Antibody Fv variants against a lipoyl-binding domain

The target was a lipoyl-binding domain-containing protein from Alphaproteobacteria, and the sequence used may represent a single domain of it. The site combined a strand surface with neighboring loops.

Target sequence: MVEIRISSDLWDANVNPEGIIANWFYPDGSAVAAGATITELMVEKTTFDITAPSAGILHIAVPKDGVVKPGMVVGTIDAA

Starting Fv: VH: QITLKESGPTLVKPTQTLTLTCTFSGFSLADGKGVASWIRQPPGKALEWLASIFSLGSKKYNPSLKSRLTVTKDTSKNQVVLTMTNMDPVDTATYYCARRYSGPKGYWGQGTLVTVSS VL: DIQMTQSPSSLSTSVGDRVTITCRASQDIGHDLAWYQQKPGKAPKLLIYDIYILASGVASRFSGSGSGTDFTFTISSLQPEDVATYFCQQSLNGTSTFGQGTKLEIK

Here is the predicted structure of the unmutated complex.
Amino acid sequence: MVEIRISSDLWDANVNPEGIIANWFYPDGSAVAAGATITELMVEKTTFDITAPSAGILHIAVPKDGVVKPGMVVGTIDAA
Amino acid sequence: QITLKESGPTLVKPTQTLTLTCTFSGFSLADGKGVASWIRQPPGKALEWLASIFSLGSKKYNPSLKSRLTVTKDTSKNQVVLTMTNMDPVDTATYYCARRYSGPKGYWGQGTLVTVSS
Amino acid sequence: DIQMTQSPSSLSTSVGDRVTITCRASQDIGHDLAWYQQKPGKAPKLLIYDIYILASGVASRFSGSGSGTDFTFTISSLQPEDVATYFCQQSLNGTSTFGQGTKLEIK
């Protein structure tokens, strides 16, 4: 199991403490390839692409419109 | 293919201001994503983080050097610029720019050696 | 503010051996821990980010583990091309500190 974690490097949480999940590009339970763009976050009208850290089966923990912060786990990937 | 290249003077005299430019290729800074950072490494010593500029424009600086550092982003030239005032021989180092965006890739420039001497 | 204490400072071992390098943070850094490889005259290369996630194109013999303040980097079977200096990096809250490095050599 590999965690899909929002890097603390994406934006400065002291300036913008929260973002939202704008979209998931793959359904929960679907197979994804390493490096595939799987979700898109929105912070202050700027979007951030999150890529799969590994290949495997996607499990979504934070759905579309869910609130996110840097360092947060938004899903997991299990080896297929 | 994303690449980063540091440019600027290789020799600086004590008390002068150093200005280094990091030029991005294969990626547009106008897309505004990720973080760009400046890191230096004195010969034979550990890496030292200097400054970062985030996608939304905020900046962070190494607290021990904050009064001497300025980092800026010029999206029209696809560049990130570091300015460091009051250079001293102890500031002799290889200076790197680096970028990380979400996911498994990190990008570093080749580095530029800056020597500070009379 | 956050110090990263890396151990050992140097290590000499044989091809095929398991290599373990540790970093200790002076405070809890969550998951904001990366490992780099640096060969002489070259820029650092990212190997591992978020404690255990392999960077793109990195061999599976490299791994990371740990949590909170104590982190471990492992090479499962040392290869000749792994001779380098290795650094950990914390990046909590968008600031950064590097460990002092571990110079890895082959006997």

Residues are numbered sequentially along each chain. Antibody residues carry VH or VL, and those without a chain label belong to the target. All structures were computed, and every statement about binding is a prediction from a modeled interface, with nothing measured.

The site included a loop from S7 to N16, bearing acidic D9 and D12, and strand residues such as R5, V43 and T46 through D49. In the starting model, VH F54 lay against D9, W11 and D12, while VH S58 and VH K60 made polar contacts with D12. VH S55, VH L56 and VH Y101 covered the region around F48, and VL met R5, S8 and P53. This design served as the first lead.

Mutant 1 combined VH G34L, VH S55F and VH Y101K and was predicted to weaken binding. In the lead, VH G34 in CDR-H1 grazed D9, L10 and F48, and VH S55 in CDR-H2 rested on F48. VH Y101 in CDR-H3 contacted L10 and D49 and hydrogen bonded to the D49 backbone. The mutant could not be placed reliably, so crowding near F48 and loss of the tyrosine ring were only possible explanations. The lead was unchanged.

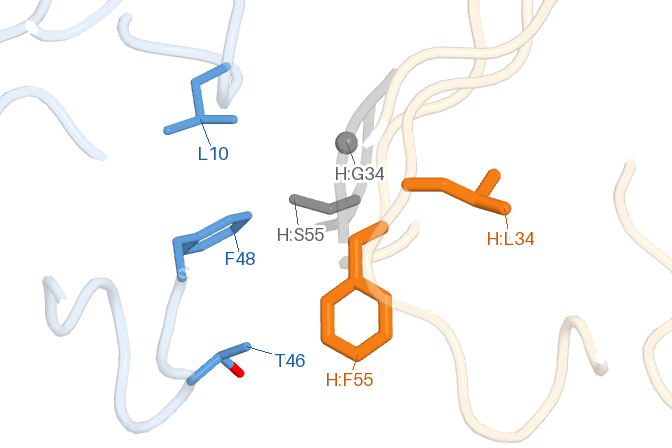
VH S55F and VH G34L near L10, T46 and F48, with old side chains in gray, new ones in orange and target residues in blue. The close-ups each come from a single predicted structure, whose polar contacts are dashed; the discussion ignores those that don't recur across predictions.

Mutant 2, VH V35L in CDR-H1, was expected to enhance affinity and became the current lead. Both side chains packed against D9, and the longer leucine may have filled that space better. The contacts alone did not explain the gain, since VH Y101 also lost its packing and hydrogen bond with D49.

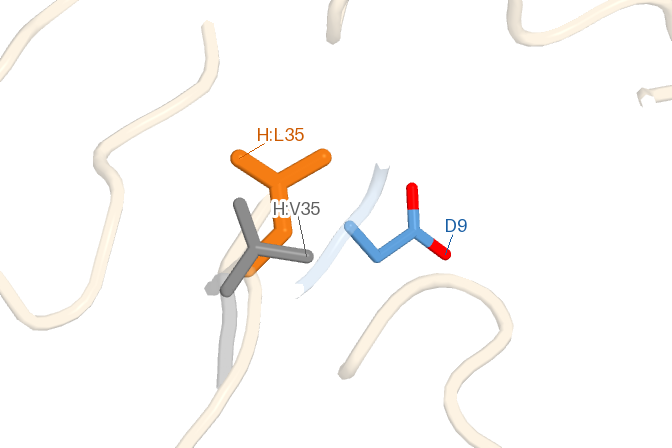
VH V35L beside target D9.

Mutant 3 paired VH S102G in CDR-H3 with VL I53L in CDR-L2. It was predicted to strengthen binding, and both mutations were kept. The serine had only brushed S7, whereas glycine lightly touched S7, D9 and L10. VL L53 preserved the contact with P53. Elsewhere, VH K33 settled against T46 and T47 and VH Y101 recovered its backbone hydrogen bond, although VL Y52 lost its bond to the E3 backbone. Glycine may have let CDR-H3 fit more closely, but neither mutation was tested alone.

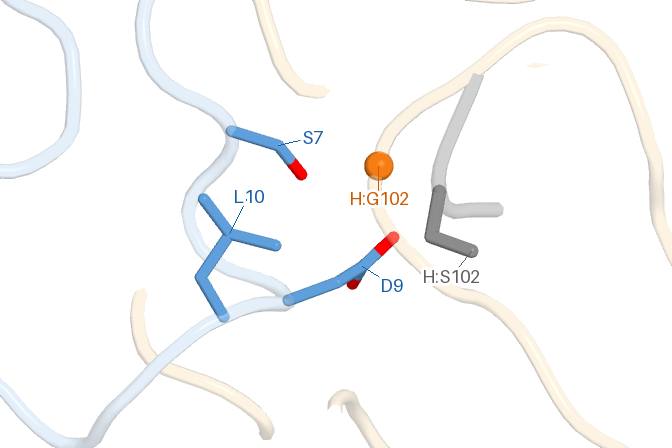
VH S102G with target S7, D9 and L10.

Mutant 4 carried VH K33F in CDR-H1 with VL G30S and VL H31Y in CDR-L1. Affinity was expected to rise, making this the current lead. The phenylalanine gave up the lysine's packing on T46, T47 and F48 and its hydrogen bonding to T47. VL Y31 stayed against R5 without the histidine's hydrogen bond, and VL position 30 had no lasting contact in either form. VH L56 left F48, while the VL N93 backbone gained a hydrogen bond to S8. These changes did not readily account for the improvement.

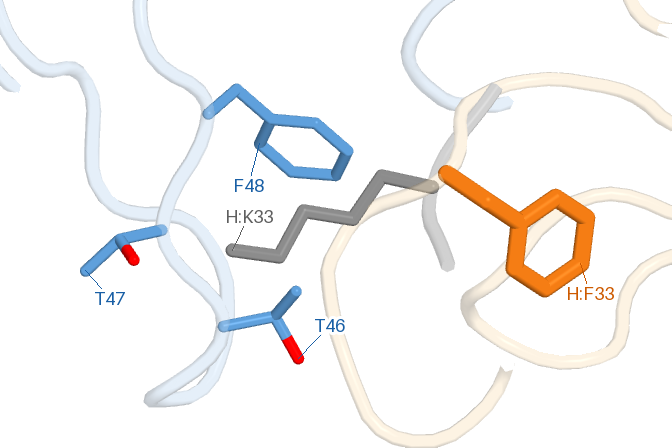
VH K33F with target T46, T47 and F48.

Mutant 5 made the reversions VH F33K and VL Y31H, which together were predicted to weaken binding and were not kept. Lysine returned to T46, T47 and F48, and histidine again hydrogen bonded to R5. However, the backbone bonds from VH L35 to D9 and from VL N93 to S8 disappeared, as did VH L56 packing on V43. Those losses may have outweighed the recovered contacts.

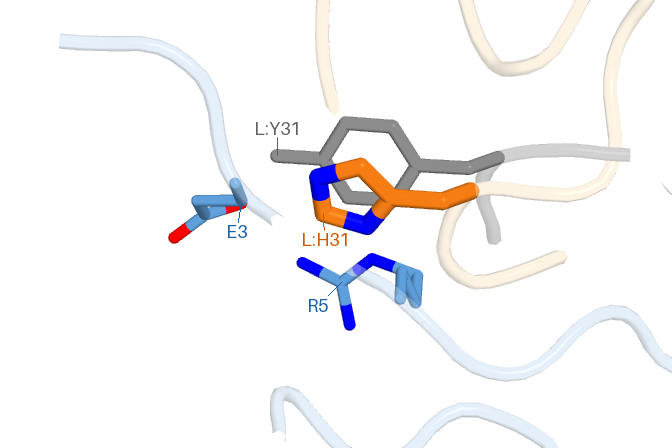
VL Y31H near target E3 and R5.

In mutant 6, VH S58K, VL Y31R and VL N93Q were expected to reduce affinity sharply. The original residues had engaged D12 from CDR-H2, R5 from CDR-L1 and S8 from CDR-L3, respectively. No dependable arrangement emerged for the mutant. Lysine may have been too long to replace the serine's close hydrogen bond, and arginine may have been repelled by R5. The current lead stood.

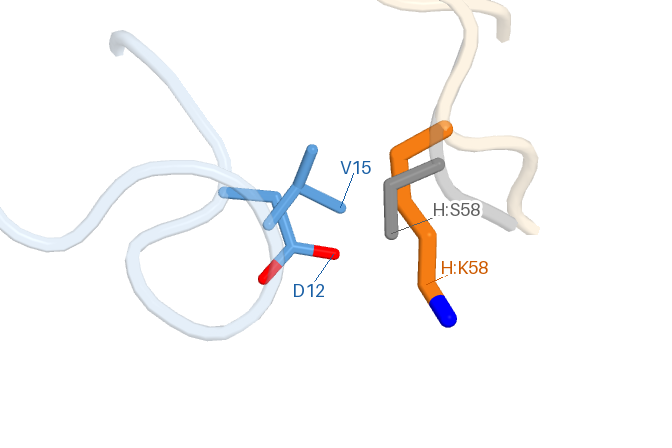
VH S58K with target D12 and V15.

Mutant 7, VH A36V with VL Y31H, left predicted binding about the same and was not adopted. VH position 36 in CDR-H1 made no persistent target contact as either alanine or valine. Histidine kept the packing on R5 and added a hydrogen bond, without an evident net benefit.

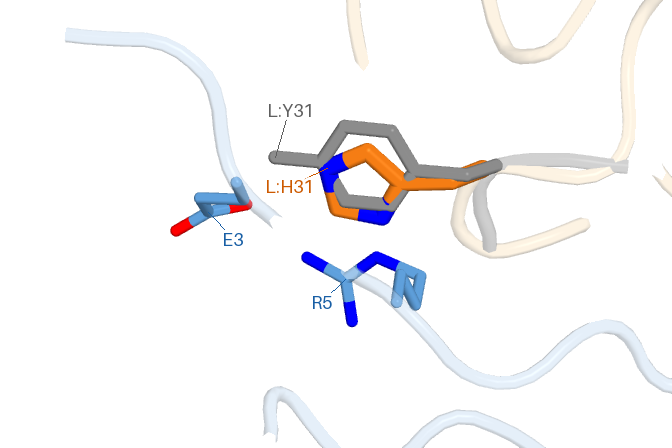
VL Y31H alongside target E3 and R5.

Mutant 8 introduced VH K60Y, VH R100N and VL Y31E and was predicted to weaken binding greatly. In CDR-H2, tyrosine replaced the salt bridge to D12 with packing there and hydrogen bonds to D12 and N14. In CDR-H3, asparagine scarcely reached D9, where arginine had packed and formed a salt bridge. VL E31 still lay against R5, but backbone hydrogen bonds to D9 and S8 were lost elsewhere. Removing positive charge beside the acidic loop was a plausible cause, though it was not isolated. The set was dropped.

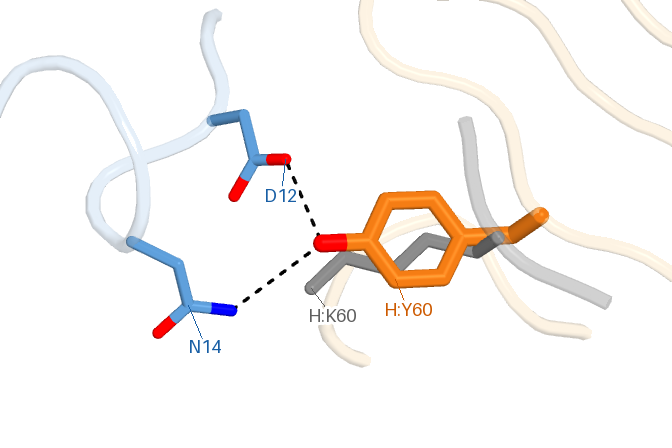
VH K60Y with target D12 and N14.

Mutant 9 comprised VH F33Q, VH S55G and VH G102N. A large reduction in affinity was expected, and the lead was retained. Glutamine gained packing on F48 and a hydrogen bond to the T47 backbone, while VH G55 lost the serine's faint contact with L10 and F48. VH N102 skimmed L10, D49, I50 and T51 instead of S7 and D9. VH L56 regained F48, but VH R100 stopped packing on D9 and VH Y101 on F48, suggesting that CDR-H3 had shifted.

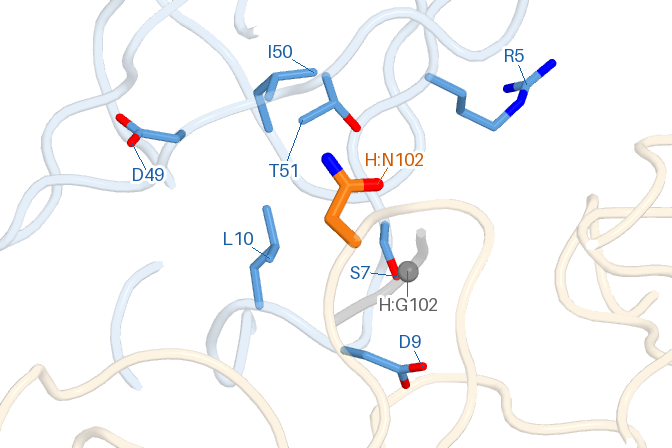
VH G102N among target residues including S7, D9, L10, D49, I50 and T51.

Mutant 10 carried VL Y31H alone, and expected affinity was essentially unchanged. Both rings packed against R5, with no histidine hydrogen bond in this model. Either flat side chain appeared adequate beside the arginine, and the lead kept tyrosine.

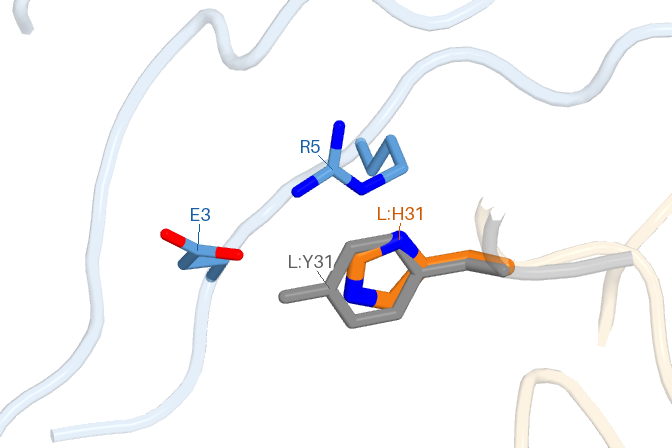
VL Y31H with target E3 and R5.

Mutant 11 brought together VH F33K, VH A36V and VL Y31H. The combination was predicted to strengthen binding and became the current lead. Lysine lay along T46, T47 and F48 and bonded to the T47 backbone, histidine bonded to R5, and VH S55 and VH L56 gained packing on F48. In exchange, VH L35 lost its backbone bond to D9, VH F54 its packing on L10 and VH R100 its packing on D9. Only VH A36V separated this sequence from mutant 5. Valine had no stable target contact and had shown no benefit in mutant 7, so it may have helped indirectly, by positioning CDR-H1 when VH K33 was present.

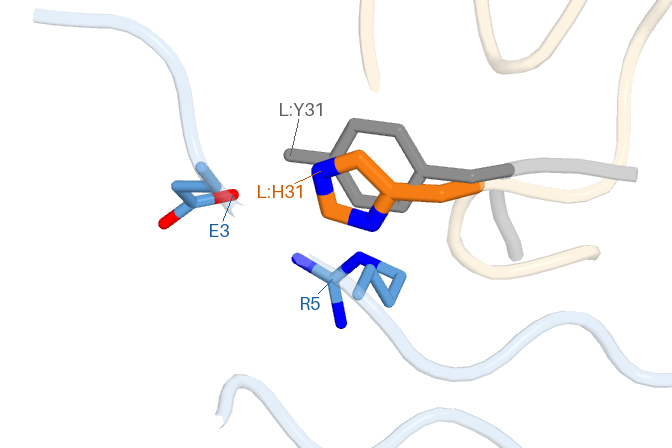
VL Y31H beside target E3 and R5.

For mutant 12, with VH L56Y, VH Y101Q and the framework mutation VL Y49I, much weaker binding was predicted. VH L56 had covered V43, T46 and F48, VH Y101 had covered L10, F48 and D49, and VL Y49 had just reached P53. The mutant's placement was too uncertain to assign contacts. Disturbing the packing around F48 was a reasonable guess at the cause, and none of the mutations was kept.

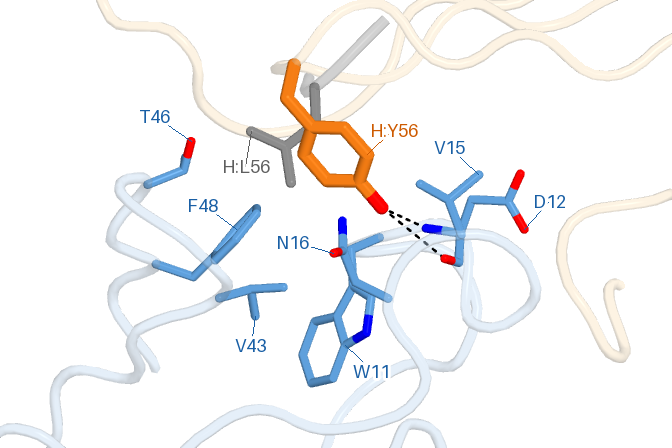
VH L56Y among target residues including W11, V43, T46 and F48.

Mutant 13, the single mutation VH Y101R, was expected to reduce affinity substantially and was set aside. Arginine preserved the hydrogen bond to the D49 backbone but lost the packing on L10, F48 and D49. VH K33 also lost its bond to T47 and VH S55 its packing on F48, and new contacts elsewhere with D9 and L10 did not compensate. The aromatic ring seemed more useful here than a positive charge, despite the nearby aspartates.

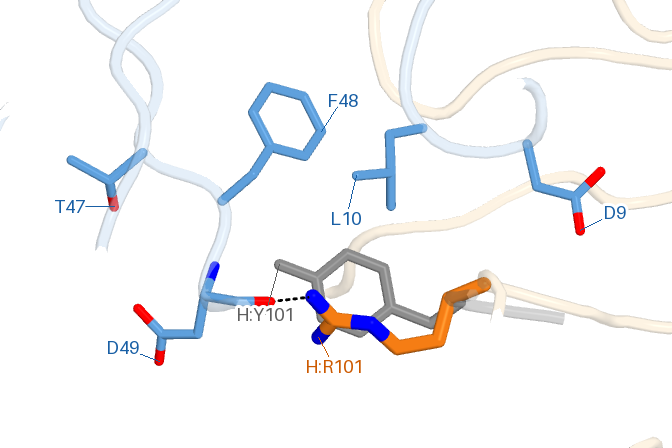
VH Y101R with target D9, L10, T47, F48 and D49.

Mutant 14 changed adjacent CDR-H2 residues, VH S55N and VH L56M, and was predicted to weaken binding markedly. Asparagine only grazed L10, T46 and F48, whereas serine had packed on F48. Methionine kept the leucine's partners and added E44, while VH F54 gained L10 and the VH G102 backbone bonded to D9. The contacts did not explain so large a loss, although a poorer asparagine fit or methionine's flexibility might have contributed. The lead stayed in place.

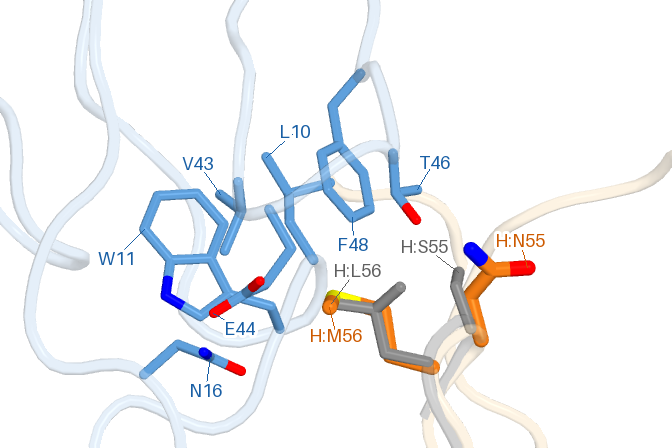
VH L56M and VH S55N near target residues including L10, V43, E44, T46 and F48.

Mutant 15, with VH K33F, VH G102D and VL H31Y, was expected to reduce affinity and was not carried forward. Phenylalanine again gave up the contacts with T46 through F48, and tyrosine lacked the R5 hydrogen bond. Aspartate touched S7 and T51 only lightly. Contacts with D9 and L10 returned elsewhere, but VH S55 and VH L56 stopped packing on F48, and VL L53 on P53. Because the two aromatic mutations had been part of a gain in mutant 4, the added negative charge near an acidic surface or the VH V36 background may have mattered.

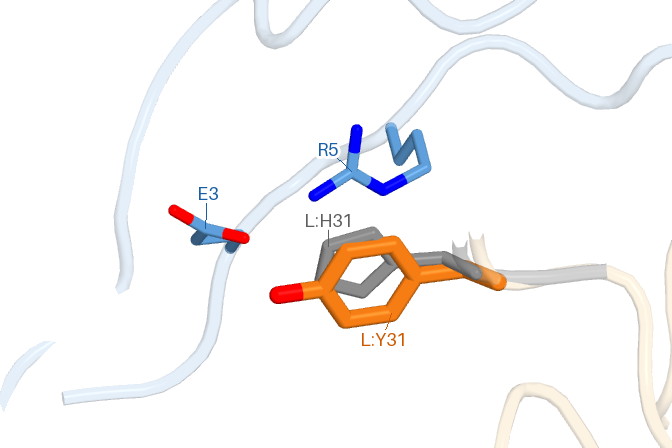
VL H31Y near target E3 and R5.

Mutant 11 was the best design overall, with a confidently modeled interface and much stronger predicted binding than the start. Its net mutations were VH V35L, VH A36V, VH S102G, VL G30S and VL I53L.

Final Fv: VH: QITLKESGPTLVKPTQTLTLTCTFSGFSLADGKGLVSWIRQPPGKALEWLASIFSLGSKKYNPSLKSRLTVTKDTSKNQVVLTMTNMDPVDTATYYCARRYGGPKGYWGQGTLVTVSS VL: DIQMTQSPSSLSTSVGDRVTITCRASQDISHDLAWYQQKPGKAPKLLIYDIYLLASGVASRFSGSGSGTDFTFTISSLQPEDVATYFCQQSLNGTSTFGQGTKLEIK

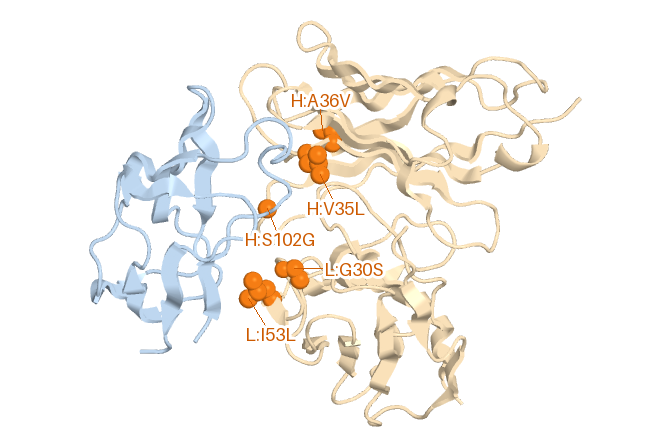
The final complex, with the target in pale blue, the Fv in pale orange and side chains that differ from the start as orange spheres.

The predictions favored close packing around F48, supplied by an aromatic ring at VH Y101, a small side chain at VH S55 and a branched hydrophobic one at VH L56. VH K33 suited the same strand when accompanied by VH V36. At the acidic loop, they favored VH L35 and VH F54 for packing, VH S58 as a short hydrogen bond donor, and positive charge at VH K60 and probably VH R100, with glycine at VH position 102. In VL, histidine or tyrosine at position 31 suited R5, while VL D32 bonded to S8 and VL L53 covered P53. The clearest change to avoid was trading the VH Y101 ring for arginine. Evidence from combined mutations also argued against enlarging VH S55 or VH G102, replacing VH L56 or VH S58, and removing the basic residues that faced D9 and D12.